The starting design was an antibody Fv directed at the DUF3168 domain-containing protein of Aneurinibacillus aneurinilyticus. All structures and outcomes here were computed from modelled interfaces, and none was measured experimentally.

Target: MAYTSYIKKTKQRLLVVPAPPTEKNPISTIGVCTYFSGNPTNETFELTITLSEIVVSALGVKEEDAKKQIRDFIQSEYTWNMEAYKNLTFAKSLNRDKGVLQFGIITDVEESEEQ

Starting design: VH: QVQLVQSGAEVKKPGSSVKVSCKASGYTSPYHMDNWVRQAPGQGLEWMGWIITFFDDDYYNPKFKGRVTITADKSTSTAYMELSSLRSEDTAVYYCARFDLLRHKSYWGQGTTVTVSS VL: DIVMTQSPDSLAVSLGERATINCRSSQSVLVSSGDNYLEWYQQKPGQPPKLLIYKASNRASGVPDRFSGSGSGTDFTLTISSLQAEDVAVYYCFHNLDTHYTFGGGTKVEIK

Folding the sequences together gives this model.
Amino acid sequence: MAYTSYIKKTKQRLLVVPAPPTEKNPISTIGVCTYFSGNPTNETFELTITLSEIVVSALGVKEEDAKKQIRDFIQSEYTWNMEAYKNLTFAKSLNRDKGVLQFGIITDVEESEEQ
Amino acid sequence: QVQLVQSGAEVKKPGSSVKVSCKASGYTSPYHMDNWVRQAPGQGLEWMGWIITFFDDDYYNPKFKGRVTITADKSTSTAYMELSSLRSEDTAVYYCARFDLLRHKSYWGQGTTVTVSS
Amino acid sequence: DIVMTQSPDSLAVSLGERATINCRSSQSVLVSSGDNYLEWYQQKPGQPPKLLIYKASNRASGVPDRFSGSGSGTDFTLTISSLQAEDVAVYYCFHNLDTHYTFGGGTKVEIK
């Protein structure tokens, strides 16, 4: 079950996926989506960064190095990437055809052990 | 352990369509990119496109644009590739692949042979 | 689109000798962080491809030390320092820099 919220003024969507009841963290994943027309602009990136920093802070991660890593990650040249930050996984997607910049956080569970 | 298991071999006539499935197990992250790659007999690897289901995001190699559709079903952890208007040149082994950028691993299905002949 | 051009198309090398495979991209795959988004894959007959090298020079887990990758920007090399019988395969370079991904044409390596 996922919860979504749309912010009309900034053309952003927030997606929250709850963790199963057996997990310590109540949230499994969070997605931040910023829609744009034409090419992405500095505002497209700054809106995405700002909301993503708010979300990460709300998860209890308030270190300044986390904010810097999120900014650098969202602003990077990659159109698809993932990277670790402590026990979190960050993901980014930029799709110019669809006019969307996305940032995802997996607060995440251990993967299954190698079989 | 991540495993990708594909649907079985298919024999198709020109002008028809084929839909290959790829079921993933052992992977719990909602953020993943599933790629489709084909290989004609005696030929090299040819990338067809990818999907990132969580982001509702996809991209198709322009060579196949208009004939290929990649979809996914989150509830069954299954991705699909459908290729329409089949020609004899589409005879190939079709692979699904999941690239894990964090662990620097690639996971590949066993391949699905699609034969297009009259 | 970034075109990946491999050379040679095929290569015959004596056991224990060095095998060298080249790959050239039509555009740079180097990003400002210093990473090259270039991978090498090995494919044995009847098997799916297996990742050998990521980001141009890093061996994937479980890949023997005899495999090494080098190069930057547009010119890349896969080296097998001492060819073993199990290394008979086709080798592909691959880029994943941007939205559109491309494999090289492949290089078949055989025992001389």

Numbering runs sequentially along each chain. Binder residues carry VH or VL, and residues without a chain label belong to the target.

The heavy chain lay across the target's strands, with VH M33, VH I52, VH F55 and VH L101 gathered around W80. VH D57 hydrogen-bonded to S93 and N95, and VH R103 formed a salt bridge with E111. The light chain's CDR-L1 held the loop at E77 and Y78.

The first design, VL D98S, replaced a CDR-L3 aspartate that only grazed T79. It was predicted to be tolerated but offered no gain and was not kept. Serine was just as distant, suggesting that the charge mattered little in this pose.

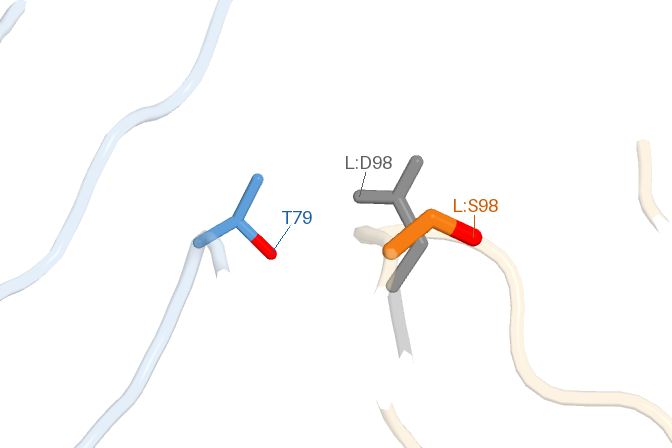
VL D98S beside T79, with the old side chain in gray, the new one in orange and target residues in blue. Each close-up shows one of several predicted models, with close polar atoms joined by dashes; the text follows the consensus of the predictions, so the two can differ.

VH H32Y changed a CDR-H1 histidine that was barely in reach of W80. Computed binding went up, making this the best design so far. The tyrosine had no stable target contact, but the pose shifted: VH Y31 gained hydrogen bonds to S28 and T29, and VH W50 settled against W80. The benefit was probably indirect, through the seating of the loop.

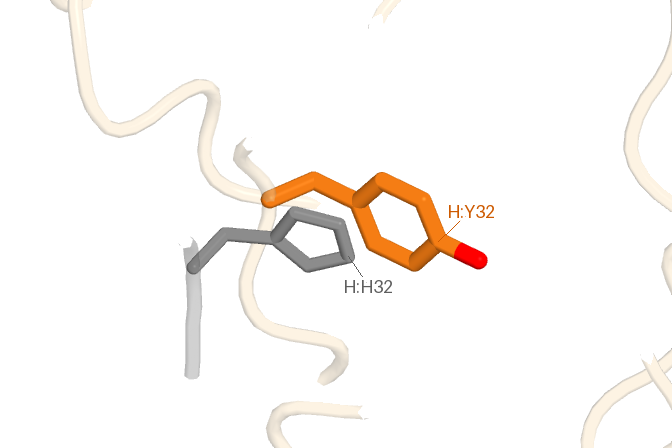
VH H32Y, with no target residue near enough to be drawn.

Next, VH Y31L/D56E was combined with VL V31I. The tyrosine had bonded to S28 and T29 and touched I106, the aspartate had paired with K98, and the valine had rested on Y78. Computed binding was essentially unchanged, and the substitutions were dropped. Leucine packed against M82 and I106, glutamate kept only a backbone hydrogen bond to K98, and isoleucine stayed on Y78. Hydrophobic packing may have offset the lost polar contacts.

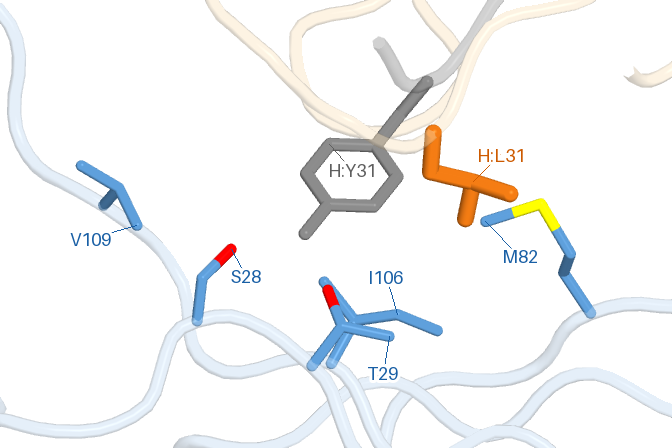
VH Y31L among S28, T29, M82 and I106.

VH S29D with VL S32R/Y37R altered two serines without lasting contacts and a tyrosine that hydrogen-bonded to N81 and the M82 backbone. The result was a predicted loss. The aspartate found no partner, VL R32 formed a salt bridge with E77, and VL R37 reached Y78 and the W80 backbone. However, the pose moved and VH Y31 and VH W50 lost their recent gains, which may have outweighed the new charge pair.

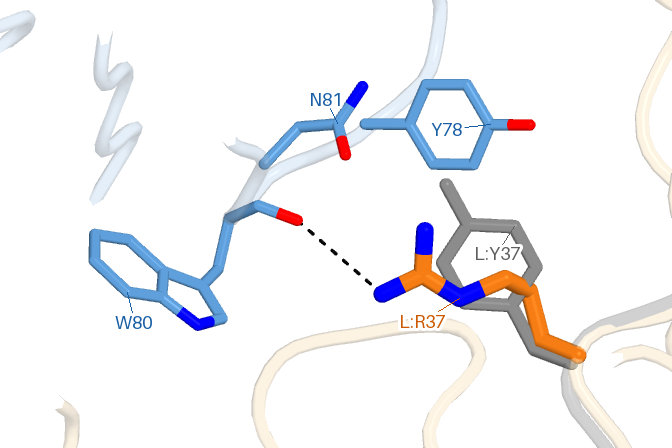
VL Y37R near Y78, W80 and N81, with the old binder overlaid on the new pose.

In VH Y59L/L101I/L102F, the tyrosine had contacted T79 and the L94 backbone, while the CDR-H3 leucines had covered W80, M82, T89 and I106. This design was predicted to be severely damaging. In a shifted pose, VH L59 hardly reached the target, VH I101 disengaged, and VH F102 lay on V109 instead. All three remained hydrophobic, so this surface probably required a particular shape as well.

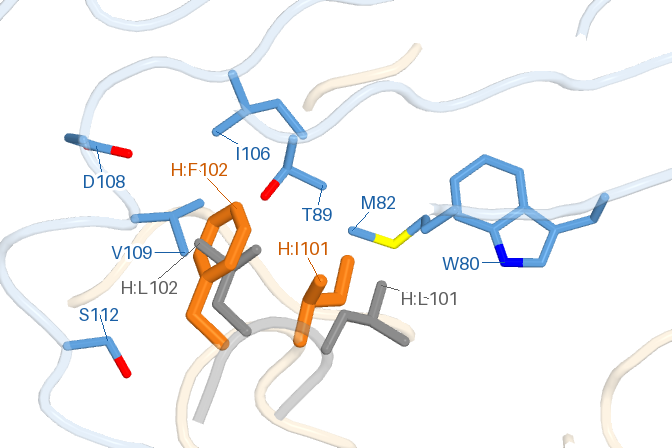
VH L101I/L102F with W80, M82, T89, I106 and V109.

VL V31E put an acid in place of the valine resting on Y78. It was neither superior nor inferior by the score and was set aside. Glutamate kept that packing and hydrogen-bonded to N81, while VL Y37 lost its bonds to N81 and M82, apparently an even trade.

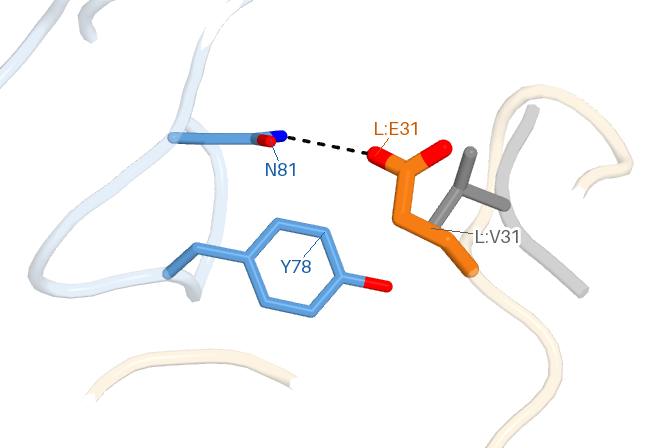
VL V31E beside Y78 and N81.

The same substitution returned in VL V31E/S33R with VH Y31V, which also replaced an unengaged serine and the tyrosine contacting S28, T29 and I106. The combination was predicted to stabilize the complex and became the best design so far. The pose shifted, with VH V31 against W80 and I106 and VH F54 reaching I30 and G31. VL E31 bonded to S76, despite sitting near the like-charged E77. VL R33 spread across D72, F73, S76 and Y78 and paired with E83. A better overall fit seemed likely, though no single substitution could be credited.

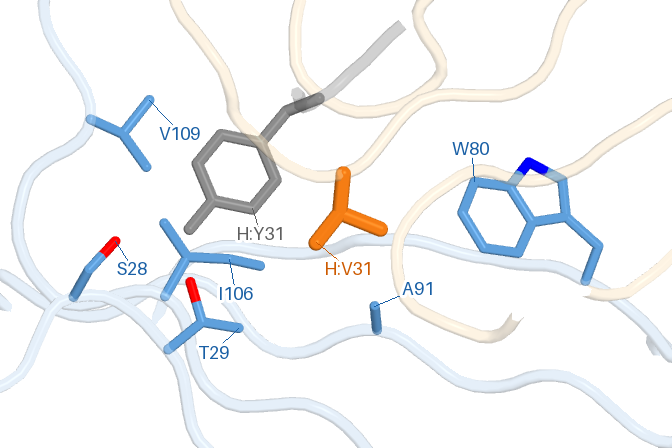
VH Y31V with S28, T29, W80 and I106.

VH S29T with VL H100P changed a serine that brushed M82 and a CDR-L3 histidine with no persistent contact. The pair was predicted to be advantageous and was carried forward in the new best design so far. VH T29 and its neighbor VH T28 each hydrogen-bonded to E113 through both backbone and side chain, and VH Y27 packed against it. Hydroxyls and backbone amides suit a carboxylate, so this grip plausibly helped, although the proline, still away from the target, might have contributed by stiffening its loop.

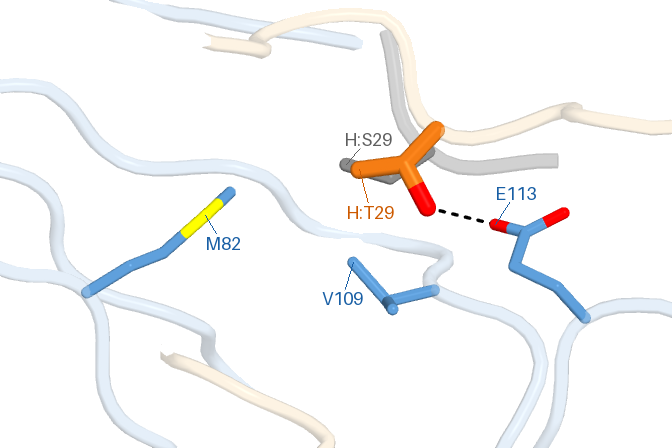
VH S29T with M82, V109 and E113.

VH T28K replaced one of the threonines holding E113. Computed binding held level, and the threonine stayed. Lysine preserved the backbone bond to E113, formed a salt bridge with E110 and touched Q115, which may have compensated for the missing hydroxyl.

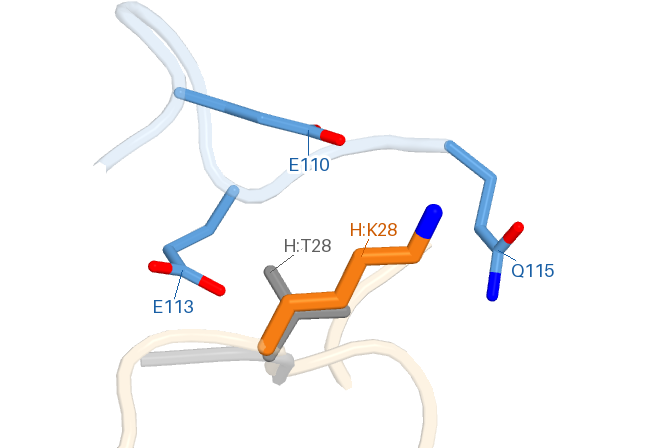
VH T28K with E110, E113 and Q115.

VH G26K with VL Y101V changed a glycine at the fringe of E113 and a tyrosine that skimmed T79 and W80. The design was inferior by the score. Lysine formed a salt bridge with E113, but VH Y27 and VH T28 lost their hold on that residue, and the valine made no steady contact. The charge pair may have been a poor substitute for the earlier network, though removing the tyrosine could also have mattered.

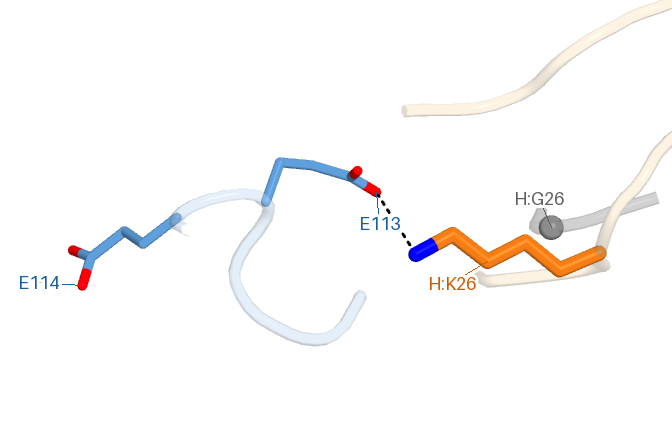
VH G26K near E113 and E114.

VL R33S reverted the arginine that spanned D72, F73, S76 and Y78 and paired with E83. The reversion was predicted to be neutral and was not adopted. Serine made no lasting contact, while VL E31 adjusted its bonding and VH K105 picked up E114. For all its contacts, the arginine appeared dispensable in this background.

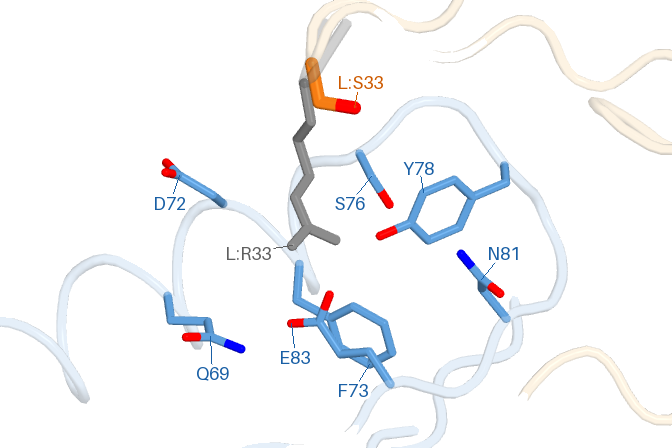
VL R33S with D72, F73, S76, Y78 and E83.

VH F55Y/L102K with VL R33H altered that arginine again, along with the phenylalanine on Q102, F103 and G104 and the leucine on M82, E83, A84 and T89. Computed binding went down. Tyrosine turned toward R13, histidine touched only D72, and lysine bonded to T89 and kept M82 but left E83 and A84. Placing a charge on a partly nonpolar patch may have been costly, and VH Y27 and VH T28 again released E113.

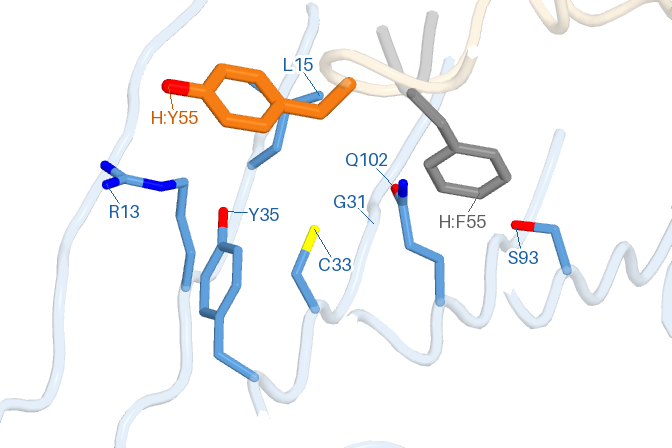
VH F55Y with R13, L15 and Q102.

VH M33F/W50N changed two residues packed against W80, the tryptophan also covering T79. A large predicted loss followed. Phenylalanine still met W80, but asparagine lost touch with the target, and hydrogen bonds to E113 disappeared. Removing the broad indole surface was a plausible cause, although the stiffer phenylalanine could have shared the blame.

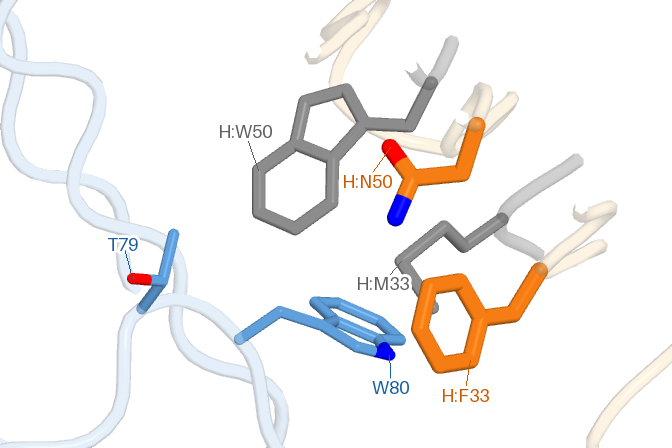
VH M33F/W50N beside T79 and W80.

VH D57L/R103K was joined by VL T99Y. The aspartate had bonded to S93, N95 and Q102, the arginine to E113 and the E110 backbone, and the threonine through its backbone to T79. The design was predicted to destabilize the complex greatly. No reliable pose emerged, so new contacts could not be assigned. Leucine's side chain cannot accept hydrogen bonds as aspartate's does, which offered one explanation, but three polar anchors had changed at once.

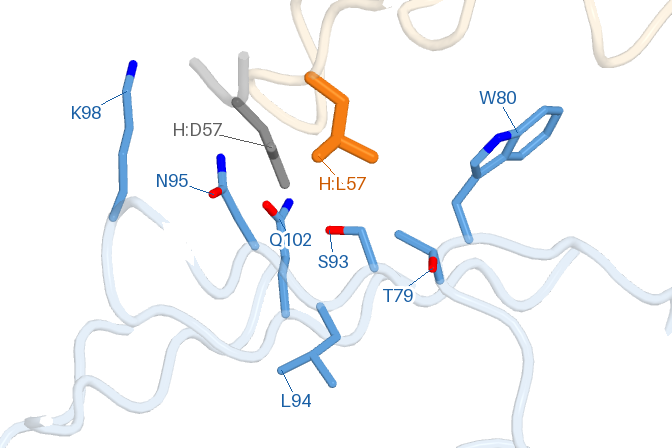
VH D57L with S93, N95 and Q102.

VH F55L with VL S32E replaced the ring lying along Q102 to G104 and a serine that bonded to S76 and E77. This was predicted to be damaging. Leucine contacted only Q102, glutamate kept a backbone bond to E77 but brought like charges together, and VH Y27 and VH T28 slipped off E113. Reduced packing and repulsion may both have contributed.

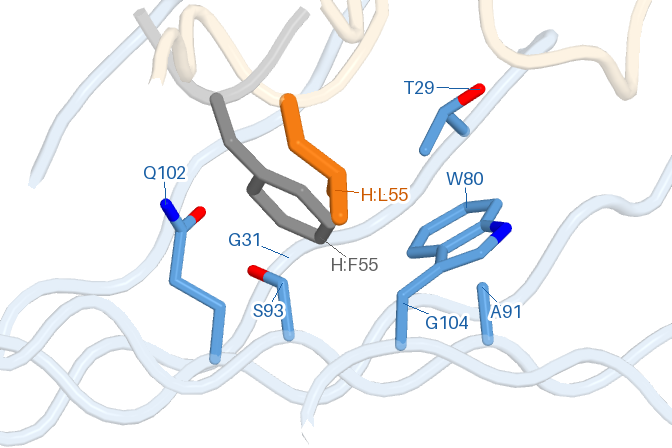
VH F55L with S93, Q102 and G104.

In VH T28P with VL L97R, the threonine had held E113, and the CDR-L3 leucine had packed on E77 and Y78 while its backbone paired with T79. The outcome was a predicted loss. Arginine kept the backbone pairing and formed a salt bridge with E77, but left Y78. Proline, which has neither an amide hydrogen nor a hydroxyl to donate, made no stable contact. VH Y27 and VH T29 also let go of E113, a likely part of the cost.

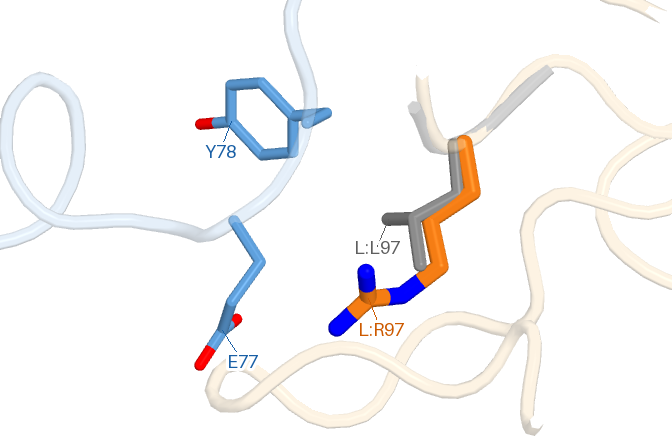
VL L97R beside E77 and Y78.

VH F55Y was then tried alone, adding a hydroxyl to the ring on Q102, F103 and G104. It was predicted to be tolerated, without a gain, and was not kept. Tyrosine packed on R13 and L15 with a backbone bond to Q102, while VH F54 moved toward W80 and A91. The two rings seemed able to share this surface in different ways, suggesting that the earlier loss involving VH F55Y depended on its companion substitutions.

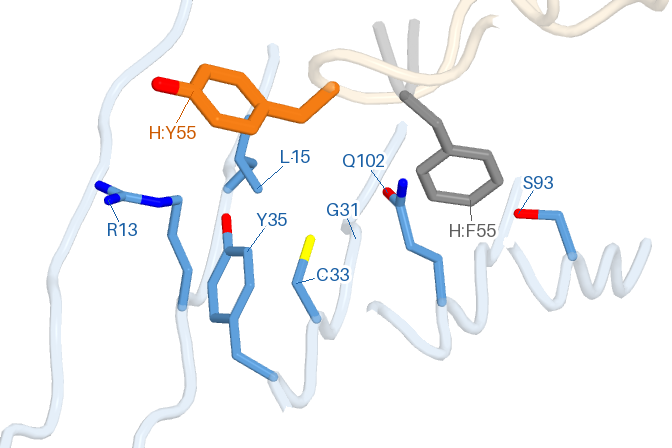
VH F55Y on its own, with R13, L15 and Q102.

The best design overall carried VH S29T/Y31V/H32Y and VL V31E/S33R/H100P. It was far superior to the start by the score, with a confidently predicted interface.

Final design: VH: QVQLVQSGAEVKKPGSSVKVSCKASGYTTPVYMDNWVRQAPGQGLEWMGWIITFFDDDYYNPKFKGRVTITADKSTSTAYMELSSLRSEDTAVYYCARFDLLRHKSYWGQGTTVTVSS VL: DIVMTQSPDSLAVSLGERATINCRSSQSVLESRGDNYLEWYQQKPGQPPKLLIYKASNRASGVPDRFSGSGSGTDFTLTISSLQAEDVAVYYCFHNLDTPYTFGGGTKVEIK

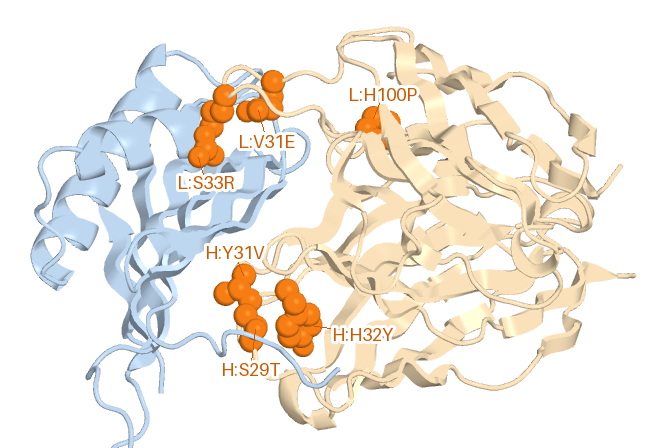
The final complex, with the target in pale blue, the binder in pale orange and the side chains that differ from the start as orange spheres.

The predictions favored a close hydrophobic fit around W80, supplied by VH M33, VH W50, VH I52 and VH L101, with VH L102 over M82 and T89 and a small VH V31 against I106. Aromatic rings at VH 54 and VH 55 suited the neighboring strand surface, and tyrosine at VH 32 helped without direct contact. Around this core, the preferred design used precise polar contacts: VH D57 at S93, N95 and Q102, CDR-L3 backbone bonds to T79, and donors at VH 28 and VH 29 for E113, supported by VH R103.

The predictions argued against reshaping the W80 pocket or the CDR-H3 leucines, removing donors to E113, or putting an acid at VL 32 beside E77, although these warnings came from combined substitutions. Added salt bridges did not by themselves signal better computed binding, and were not worth the loss of existing packing or hydrogen bonds.